Biochemist: The target is a BlaI/MecI/CopY family transcriptional regulator from Acidobacteriota, possibly a single domain of it: MSKEKDMLTDAELEIMQVIWEKGKATVRDVYETLNERRKVAYTTVLTMMKLLEHKGFLSRDDSERTHVYRPRRQRQRVVSAMVNDFVERVFQGASRPLLMHLIEENDLSAEEIDQLAELARRKKQ

The starting design is a 67-residue minibinder: SSNSAAARLYAIIENLIKRLKQLGLSDEEILRVGKELEKKVEKELGKKFAKEFYKIFVSILYVVNAQ

Predicted starting complex, target first:
């Protein structure tokens, strides 16, 4: 069973999202993409992608001089594990009956969804 | 059981996002919905879990976008 200590940090998830979107990427591809959003050092990205490969989230294709990384785990499977980890930790630290009540009894109605949509449209920013 | 609750939470978020897209909201507008939900989670579970919830919400949006 996958270990909880193998869960992605925020920065690692950000890298995985880039690679899942692209299908494959070099360290430079990821570095340039992340730097469109925030400043990050190239060596930080390199180190994190090597760690993600070691953790089994990425595979590296060494057939060319520039290494190309591909996802080894599907996005949906990783996100499902994140949700499971979140729920387990909430049960450890918060009132379990309240969370279960919200999840099991609160399917969002069409009216509630319309209200959320209207609020999102009005706030714009 | 945490596995059942996790599957339900995933489905709730996934279905919400799909219905918002069906209503014509942009990804930007859907992210604002995620931020409003983050505020509700913060009131019940605290800031740490609220930030984690938002990260999950965004990740599920990306899953839906890839379908």
């Amino acid at each position: 069973m996958s270990k909880e200590k193998d869960m992605l940090t925020d920065a690692e998830l950000e890298i995985m999202q880039v690679i899942w979107e692209k299908g494959k990427a070099t360290v430079r591809d990821v570095y340039e993409t992340l730097n469109e959003r925030r400043k990050v050092a190239y060596t930080t990205v390199l180190t994190m992608m090597k760690l993600l490969e070691h953790k089994g989230f990425l595979s590296r294709d060494d057939s060319e001089r520039t290494h190309v990384y591909r996802p080894r785990r599907q996005r949906q499977r990783v996100v499902s594990a994140m949700v499971n980890d979140f729920v387990e930790r909430v049960f450890q630290g918060a009132s379990r009956p309240l969370l279960m009540h919200l999840i099991e009894e609160n399917d969002l109605s069409a009216e509630e969804i319309d209200q959320l949509a209207e609020l999102a449209r009005r706030k714009k920013q | 059981s945490s596995n059942s609750a996790a599957a339900r939470l995933y489905a709730i978020i996934e279905n919400l996002i799909k219905r918002l897209k069906q209503l014509g909201l942009s990804d930007e507008e859907i992210l604002r919905v995620g931020k409003e939900l983050e505020k509700k989670v913060e009131k019940e579970l605290g800031k740490k879990f609220a930030k984690e919830f938002y990260k999950i919400f965004v990740s599920i949006l990306y899953v839906v976008n890839a379908q």

Where does it sit?

Structural biologist: Its three helices meet a mostly helical surface. The target offers hydrophobic side chains such as Val83, Phe86, Val87 and Ile113, along with charged ones such as Asp10, Arg89 and Asp114. Every structure and binding effect here is computed, not measured. Each design is compared with the best so far, the reference.

Biochemist: In helix 1, binder Ala6 rests against target Val83, Asn84 and Val87. Does A6W weaken or strengthen the grip?

Structural biologist: It weakens the predicted grip greatly, and no reliable pose emerges. The indole is probably too big for a spot so close to the target helix.

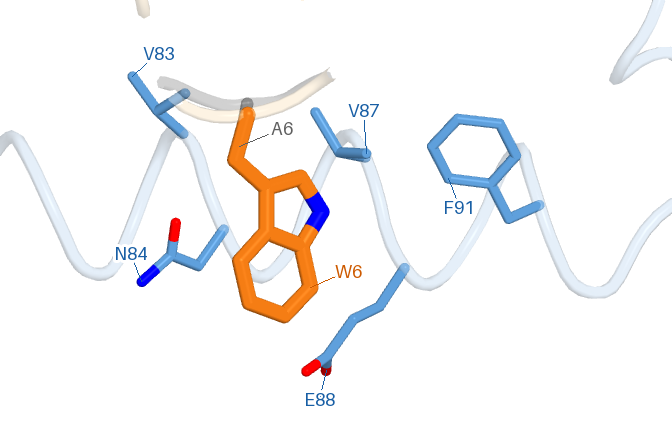
A6W near target Val83, Asn84 and Val87, with the old side chain gray, the new one orange and target residues blue. Each close-up shows one of several predicted models, with close polar atoms joined by dashes; the description keeps to bonds found in a majority of the models.

Biochemist: Binder Arg19, in helix 1, hydrogen-bonds to the backbone of target Leu108 and touches Ile113. Could R19Q weaken the interaction?

Structural biologist: Yes, it likely weakens it a great deal, leaving the pose uncertain. Shorter, neutral glutamine may not reach that backbone.

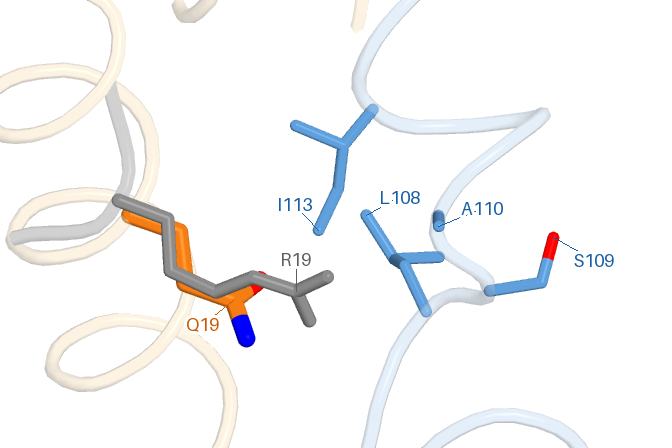
R19Q near target Leu108 and Ile113.

Biochemist: Binder Leu9, in helix 1, contacts target Val83, Phe86 and Val87, while binder Lys39, in helix 2, lies near the like-charged target Lys123. Should L9E+K39F go into affinity maturation?

Structural biologist: No; it seems to undermine binding badly, with no dependable pose. Burying a carboxylate among hydrophobic residues is the likelier problem, though neither edit is isolated.

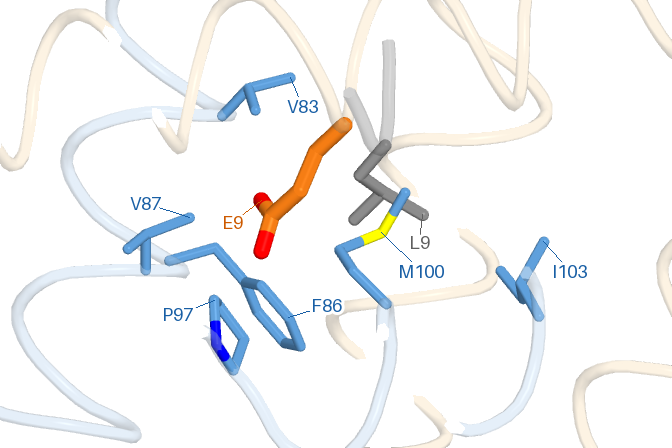
L9E near target Val83, Phe86 and Val87.

Biochemist: Binder Phe53, in helix 3, leans on target Phe86. Does F53I give stronger binding than the reference?

Structural biologist: No, predicted binding is far weaker and the placement is unclear. Short, branched isoleucine may be a poor substitute for a ring against Phe86.

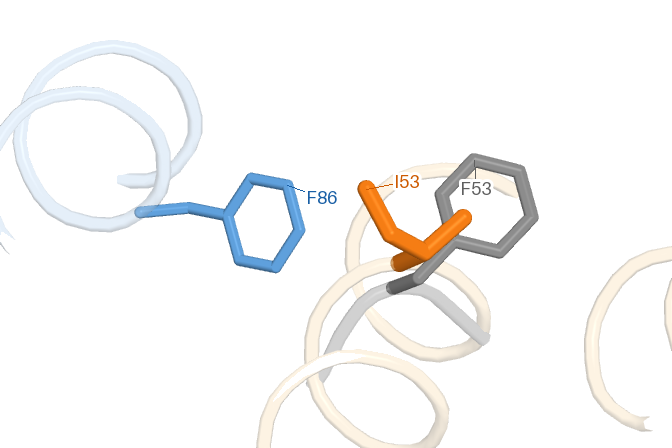
F53I laid onto the earlier design's pose, beside target Phe86.

Biochemist: Back to binder Ala6, against target Val83, Asn84 and Val87. Does A6Q loosen or tighten the grip?

Structural biologist: It loosens it sharply in the prediction, again without a trustworthy pose. Both an aromatic and a flexible polar replacement fare badly, which suggests size is the problem.

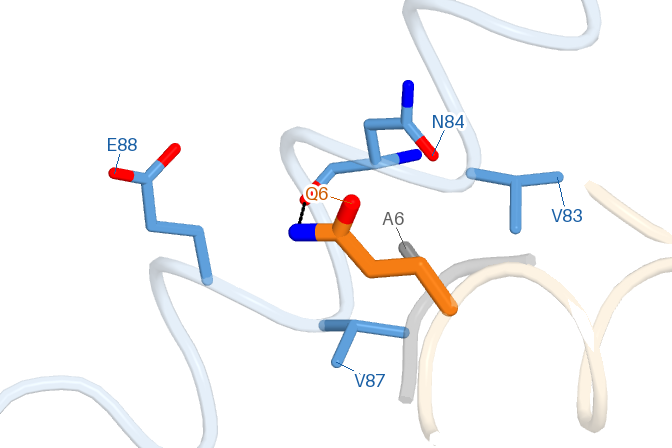
A6Q near target Val83, Asn84 and Val87.

Biochemist: L9A+G24E changes binder Leu9, on target Val83, Phe86 and Val87, and the binder's loop residue Gly24, which grazes target Arg121. Could that weaken the interaction?

Structural biologist: Yes, a large loss is predicted, and the pose is unresolved. Alanine may leave a cavity, or the loop may need glycine's flexibility.

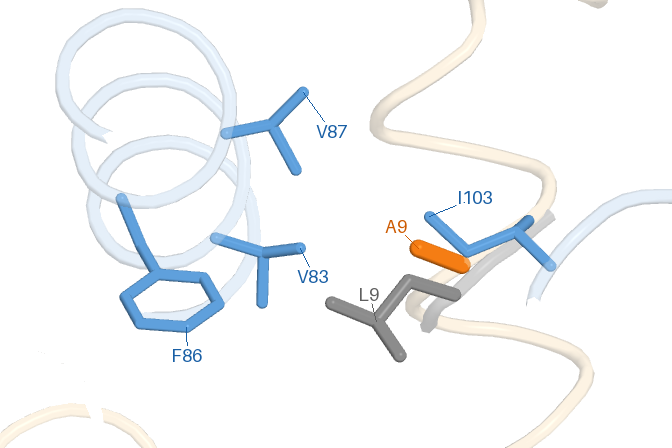
L9A laid onto the earlier design's pose, near target Val83, Phe86 and Val87.

Biochemist: L9Y+V63Y alters that same leucine and binder Val63, which contacts target Arg75, Gln76 and Val79 from helix 3. Should it go forward?

Structural biologist: No; modelled binding falls steeply, with no convincing pose. Either tyrosine could crowd a site suited to a smaller aliphatic residue.

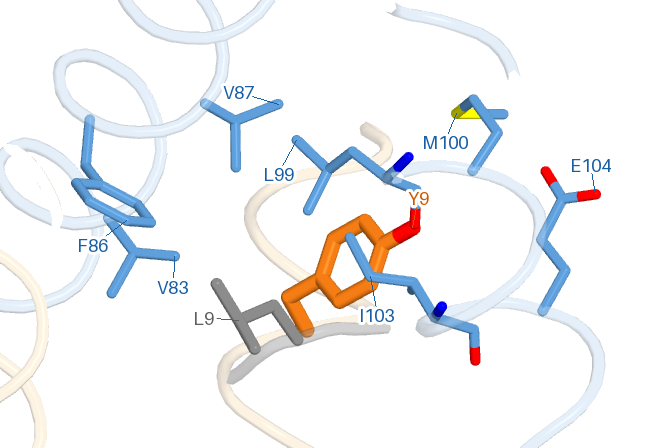
L9Y laid onto the earlier design's pose, near target Val83, Phe86 and Ile103.

Biochemist: Binder Arg32, in helix 2, hydrogen-bonds to the backbone of target Ala120 and touches Lys123 and Lys124. Does R32W+V63Y, again changing the valine by target Val79, beat the reference?

Structural biologist: No, binding is expected to be much weaker, and the pose is doubtful. Tryptophan may forfeit the hydrogen bond, but V63Y appears in both of these designs and could be responsible.

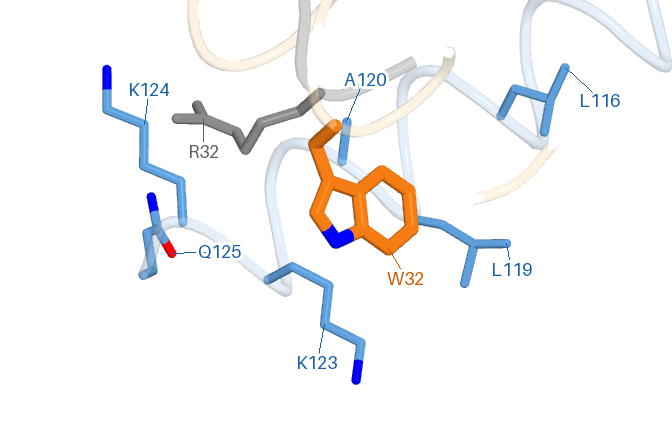
R32W near target Ala120, Lys123 and Lys124.

Biochemist: Binder Val33, in helix 2, touches target Leu116. Binder Glu52, in helix 3, contacts target Phe86 and forms a salt bridge with Arg89. Which way does V33I+E52Y move the grip?

Structural biologist: Toward a far weaker predicted grip, with no settled pose. Tyrosine cannot keep the salt bridge, a plausible cause, though isoleucine's extra bulk may contribute.

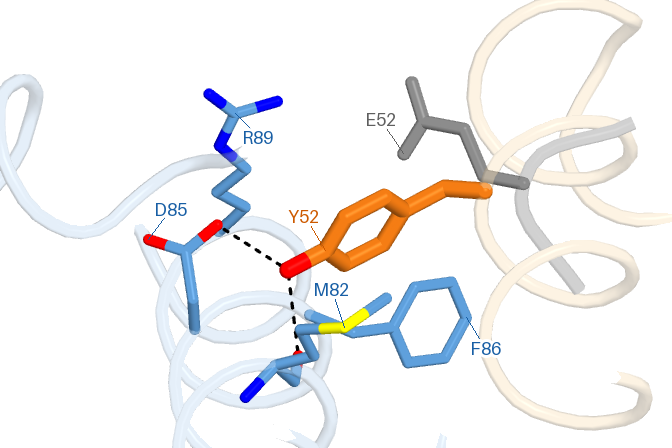
E52Y near target Phe86 and Arg89.

Biochemist: Binder Tyr62, in helix 3, lies against target Gln17 and Arg75, with a backbone hydrogen bond to the latter. Could Y62E weaken the interaction?

Structural biologist: Yes, it likely does, though less drastically than the earlier edits. The pose is unreliable, so I can only suspect lost packing or repulsion from target Glu21.

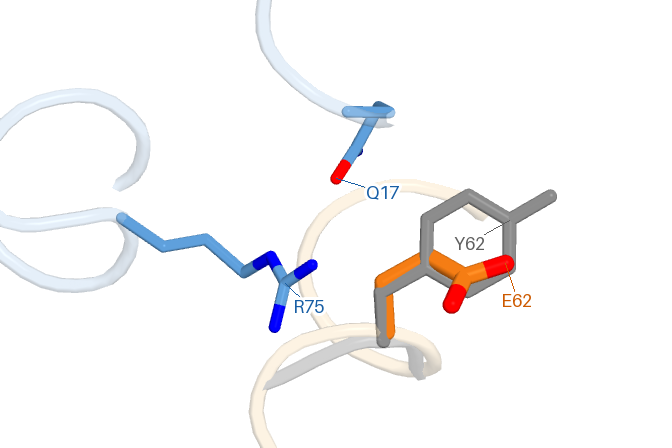
Y62E near target Gln17 and Arg75.

Biochemist: Binder Leu23, in helix 1, makes a backbone hydrogen bond to target Arg121. Should L23K go into affinity maturation?

Structural biologist: Yes; it seems to boost binding, and this design becomes the reference. Lys23 keeps that bond, lies along target Ile113 and Asp114, and forms a salt bridge with Asp114. Lysine probably suits this spot because its hydrocarbon stem can pack while its tip reaches the acid.

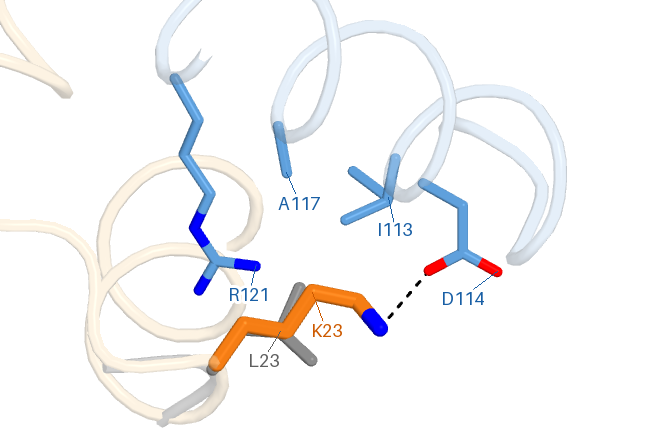
L23K near target Ile113, Asp114 and Arg121.

Biochemist: A6G+Y62K revisits binder Ala6, on target Val83, Asn84 and Val87, and binder Tyr62, on target Gln17 and Arg75. Does it bind more strongly than the new reference?

Structural biologist: Yes, stronger binding is predicted, so both edits join L23K in the reference. Gly6 only brushes its neighbors. Lys62 still contacts Gln17 and Arg75 and gains a salt bridge with target Glu21. That fits the earlier hints of little room at position 6 and a charge preference at 62, but neither edit can take the credit alone.

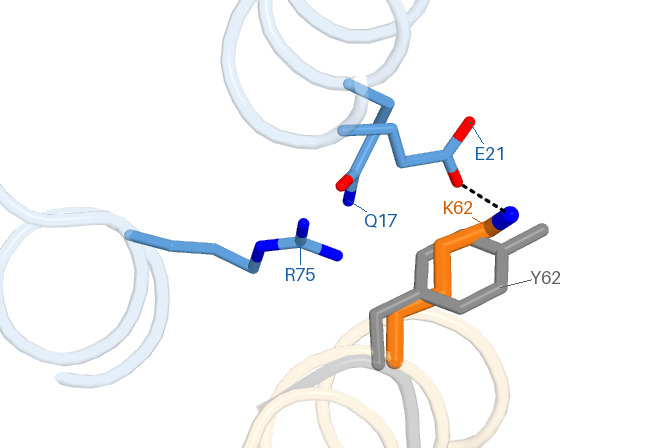
Y62K near target Gln17, Glu21 and Arg75.

Biochemist: Binder Phe49, in helix 3, sits against target Phe86, Arg89 and Val90. Does F49Y weaken or strengthen the grip?

Structural biologist: Neither; the computed grip is essentially unchanged, and Phe49 stays. Tyrosine keeps the same partners, and binder Ile12 picks up target Leu102. The ring apparently does the work, with the hydroxyl adding little.

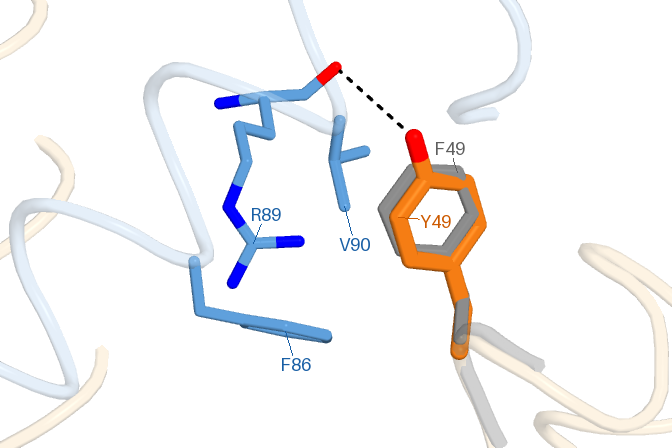
F49Y near target Phe86, Arg89 and Val90.

Biochemist: Binder Ala5, early in helix 1, touches target Phe91 and Ile103. Could A5P weaken the interaction?

Structural biologist: Unlikely; it should stay similar, so the reference stands. Proline keeps both contacts, although binder Glu29 loses touch with target Ala120 and Arg121. It is probably tolerated because a helix's first turn needs no backbone NH donors.

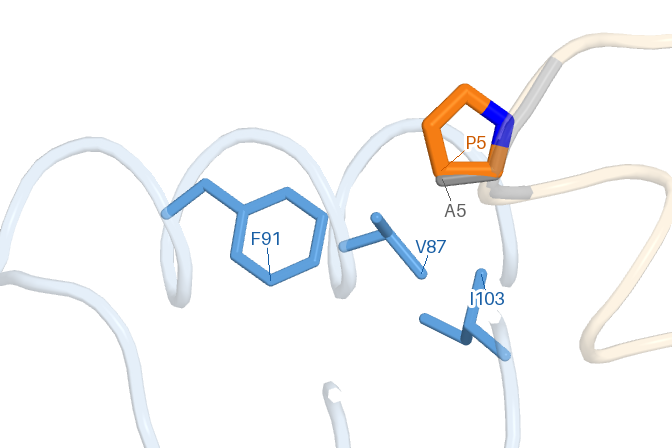
A5P near target Phe91 and Ile103.

Biochemist: Binder Leu20, in helix 1, rests on target Ala117. Should L20I be carried forward?

Structural biologist: No; it seems to undermine binding. Isoleucine loses Ala117 and only skims target Ile113, perhaps because branching near the backbone shortens its reach. Binder Glu29 also loses its contacts. New salt bridges, from binder Arg19 to target Asp107 and binder Glu36 to target Lys123, apparently do not compensate.

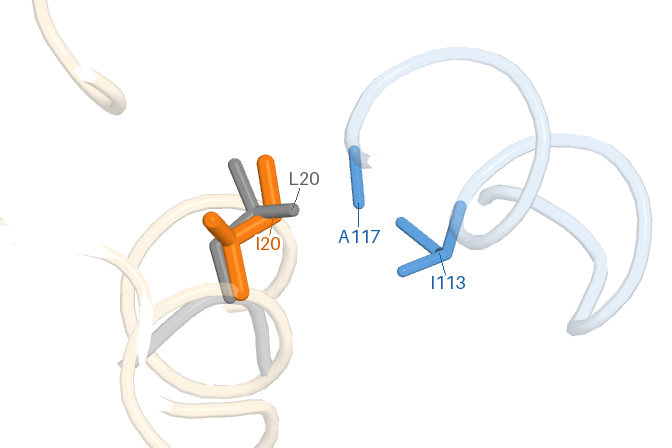
L20I near target Ile113 and Ala117.

Biochemist: Binder Glu52 still touches target Phe86 and pairs with Arg89. Does E52K improve on the reference?

Structural biologist: No, predicted binding weakens greatly. Lysine still touches Phe86, but the salt bridge is gone and a positive charge now sits near Arg89. Contacts shift elsewhere too, with binder Arg8 leaving target Ile103. Together with the design containing E52Y, this suggests that the acid matters.

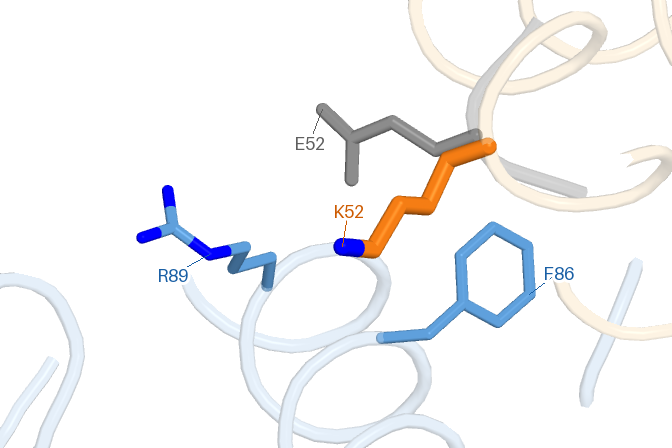
E52K near target Phe86 and Arg89.

Biochemist: Binder Phe53 still lies on target Phe86. Does F53Y weaken or strengthen the grip?

Structural biologist: It strengthens the predicted grip and becomes the reference. Tyr53 keeps Phe86 and adds packing and a hydrogen bond with target Asn106. Nearby contacts rearrange: binder Leu45 gains target Leu102, while binder Leu9 loses target Val87. Unlike isoleucine, tyrosine preserves the ring, and its hydroxyl probably helps because it finds a partner.

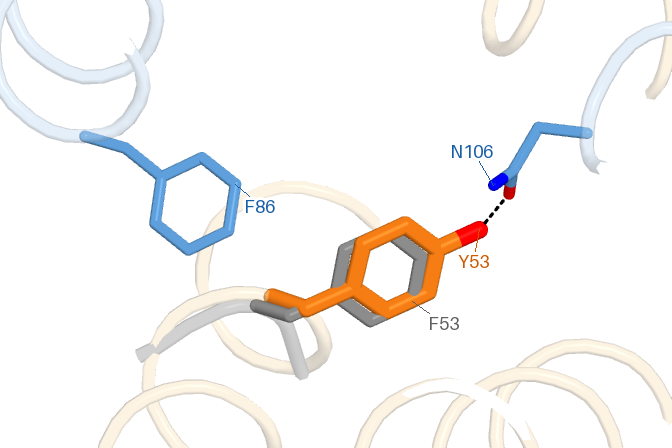
F53Y near target Phe86 and Asn106.

Biochemist: Which design is best overall?

Structural biologist: That one, carrying A6G+L23K+Y62K+F53Y. Its interface is confidently modelled, and its predicted binding is far better than the starting design's: SSNSAGARLYAIIENLIKRLKQKGLSDEEILRVGKELEKKVEKELGKKFAKEYYKIFVSILKVVNAQ

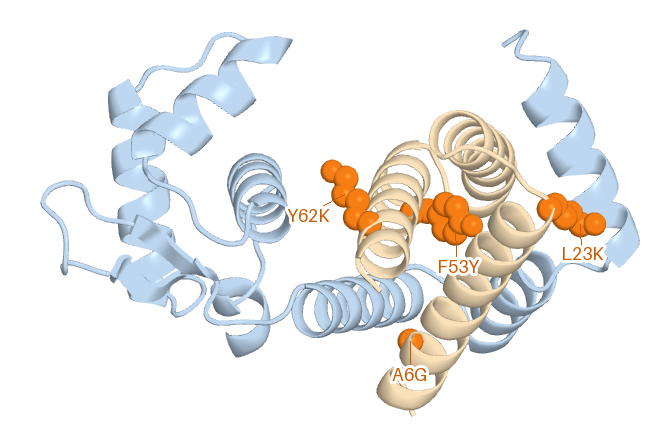
The final complex, with the target pale blue, the binder pale orange and side chains that differ from the start as orange spheres.

Biochemist: So what does this target want from a binder?

Structural biologist: The predictions favor hydrophobic packing around target Val83 and Phe86, supplied by binder Leu9, Ile56 and rings at 49 and 53. Tyrosine is preferred at 53, where it reaches target Asn106. Along target Ile113 and Ala117, they favor leucine at binder position 20 and arginine at 19.

They also favor matched charges, with binder Glu52 facing target Arg89 and binder Lys23 facing target Asp114. Lysine at 62 is less certain, since it arrives with Gly6 and its bridge to target Glu21 is absent from the final model.

The predictions argue against anything larger than alanine at binder position 6, isoleucine at 20 or 53, glutamate at 62 and lysine at 52. Binder Leu9, Arg32 and Val63 also look worth keeping, though they change only in paired edits.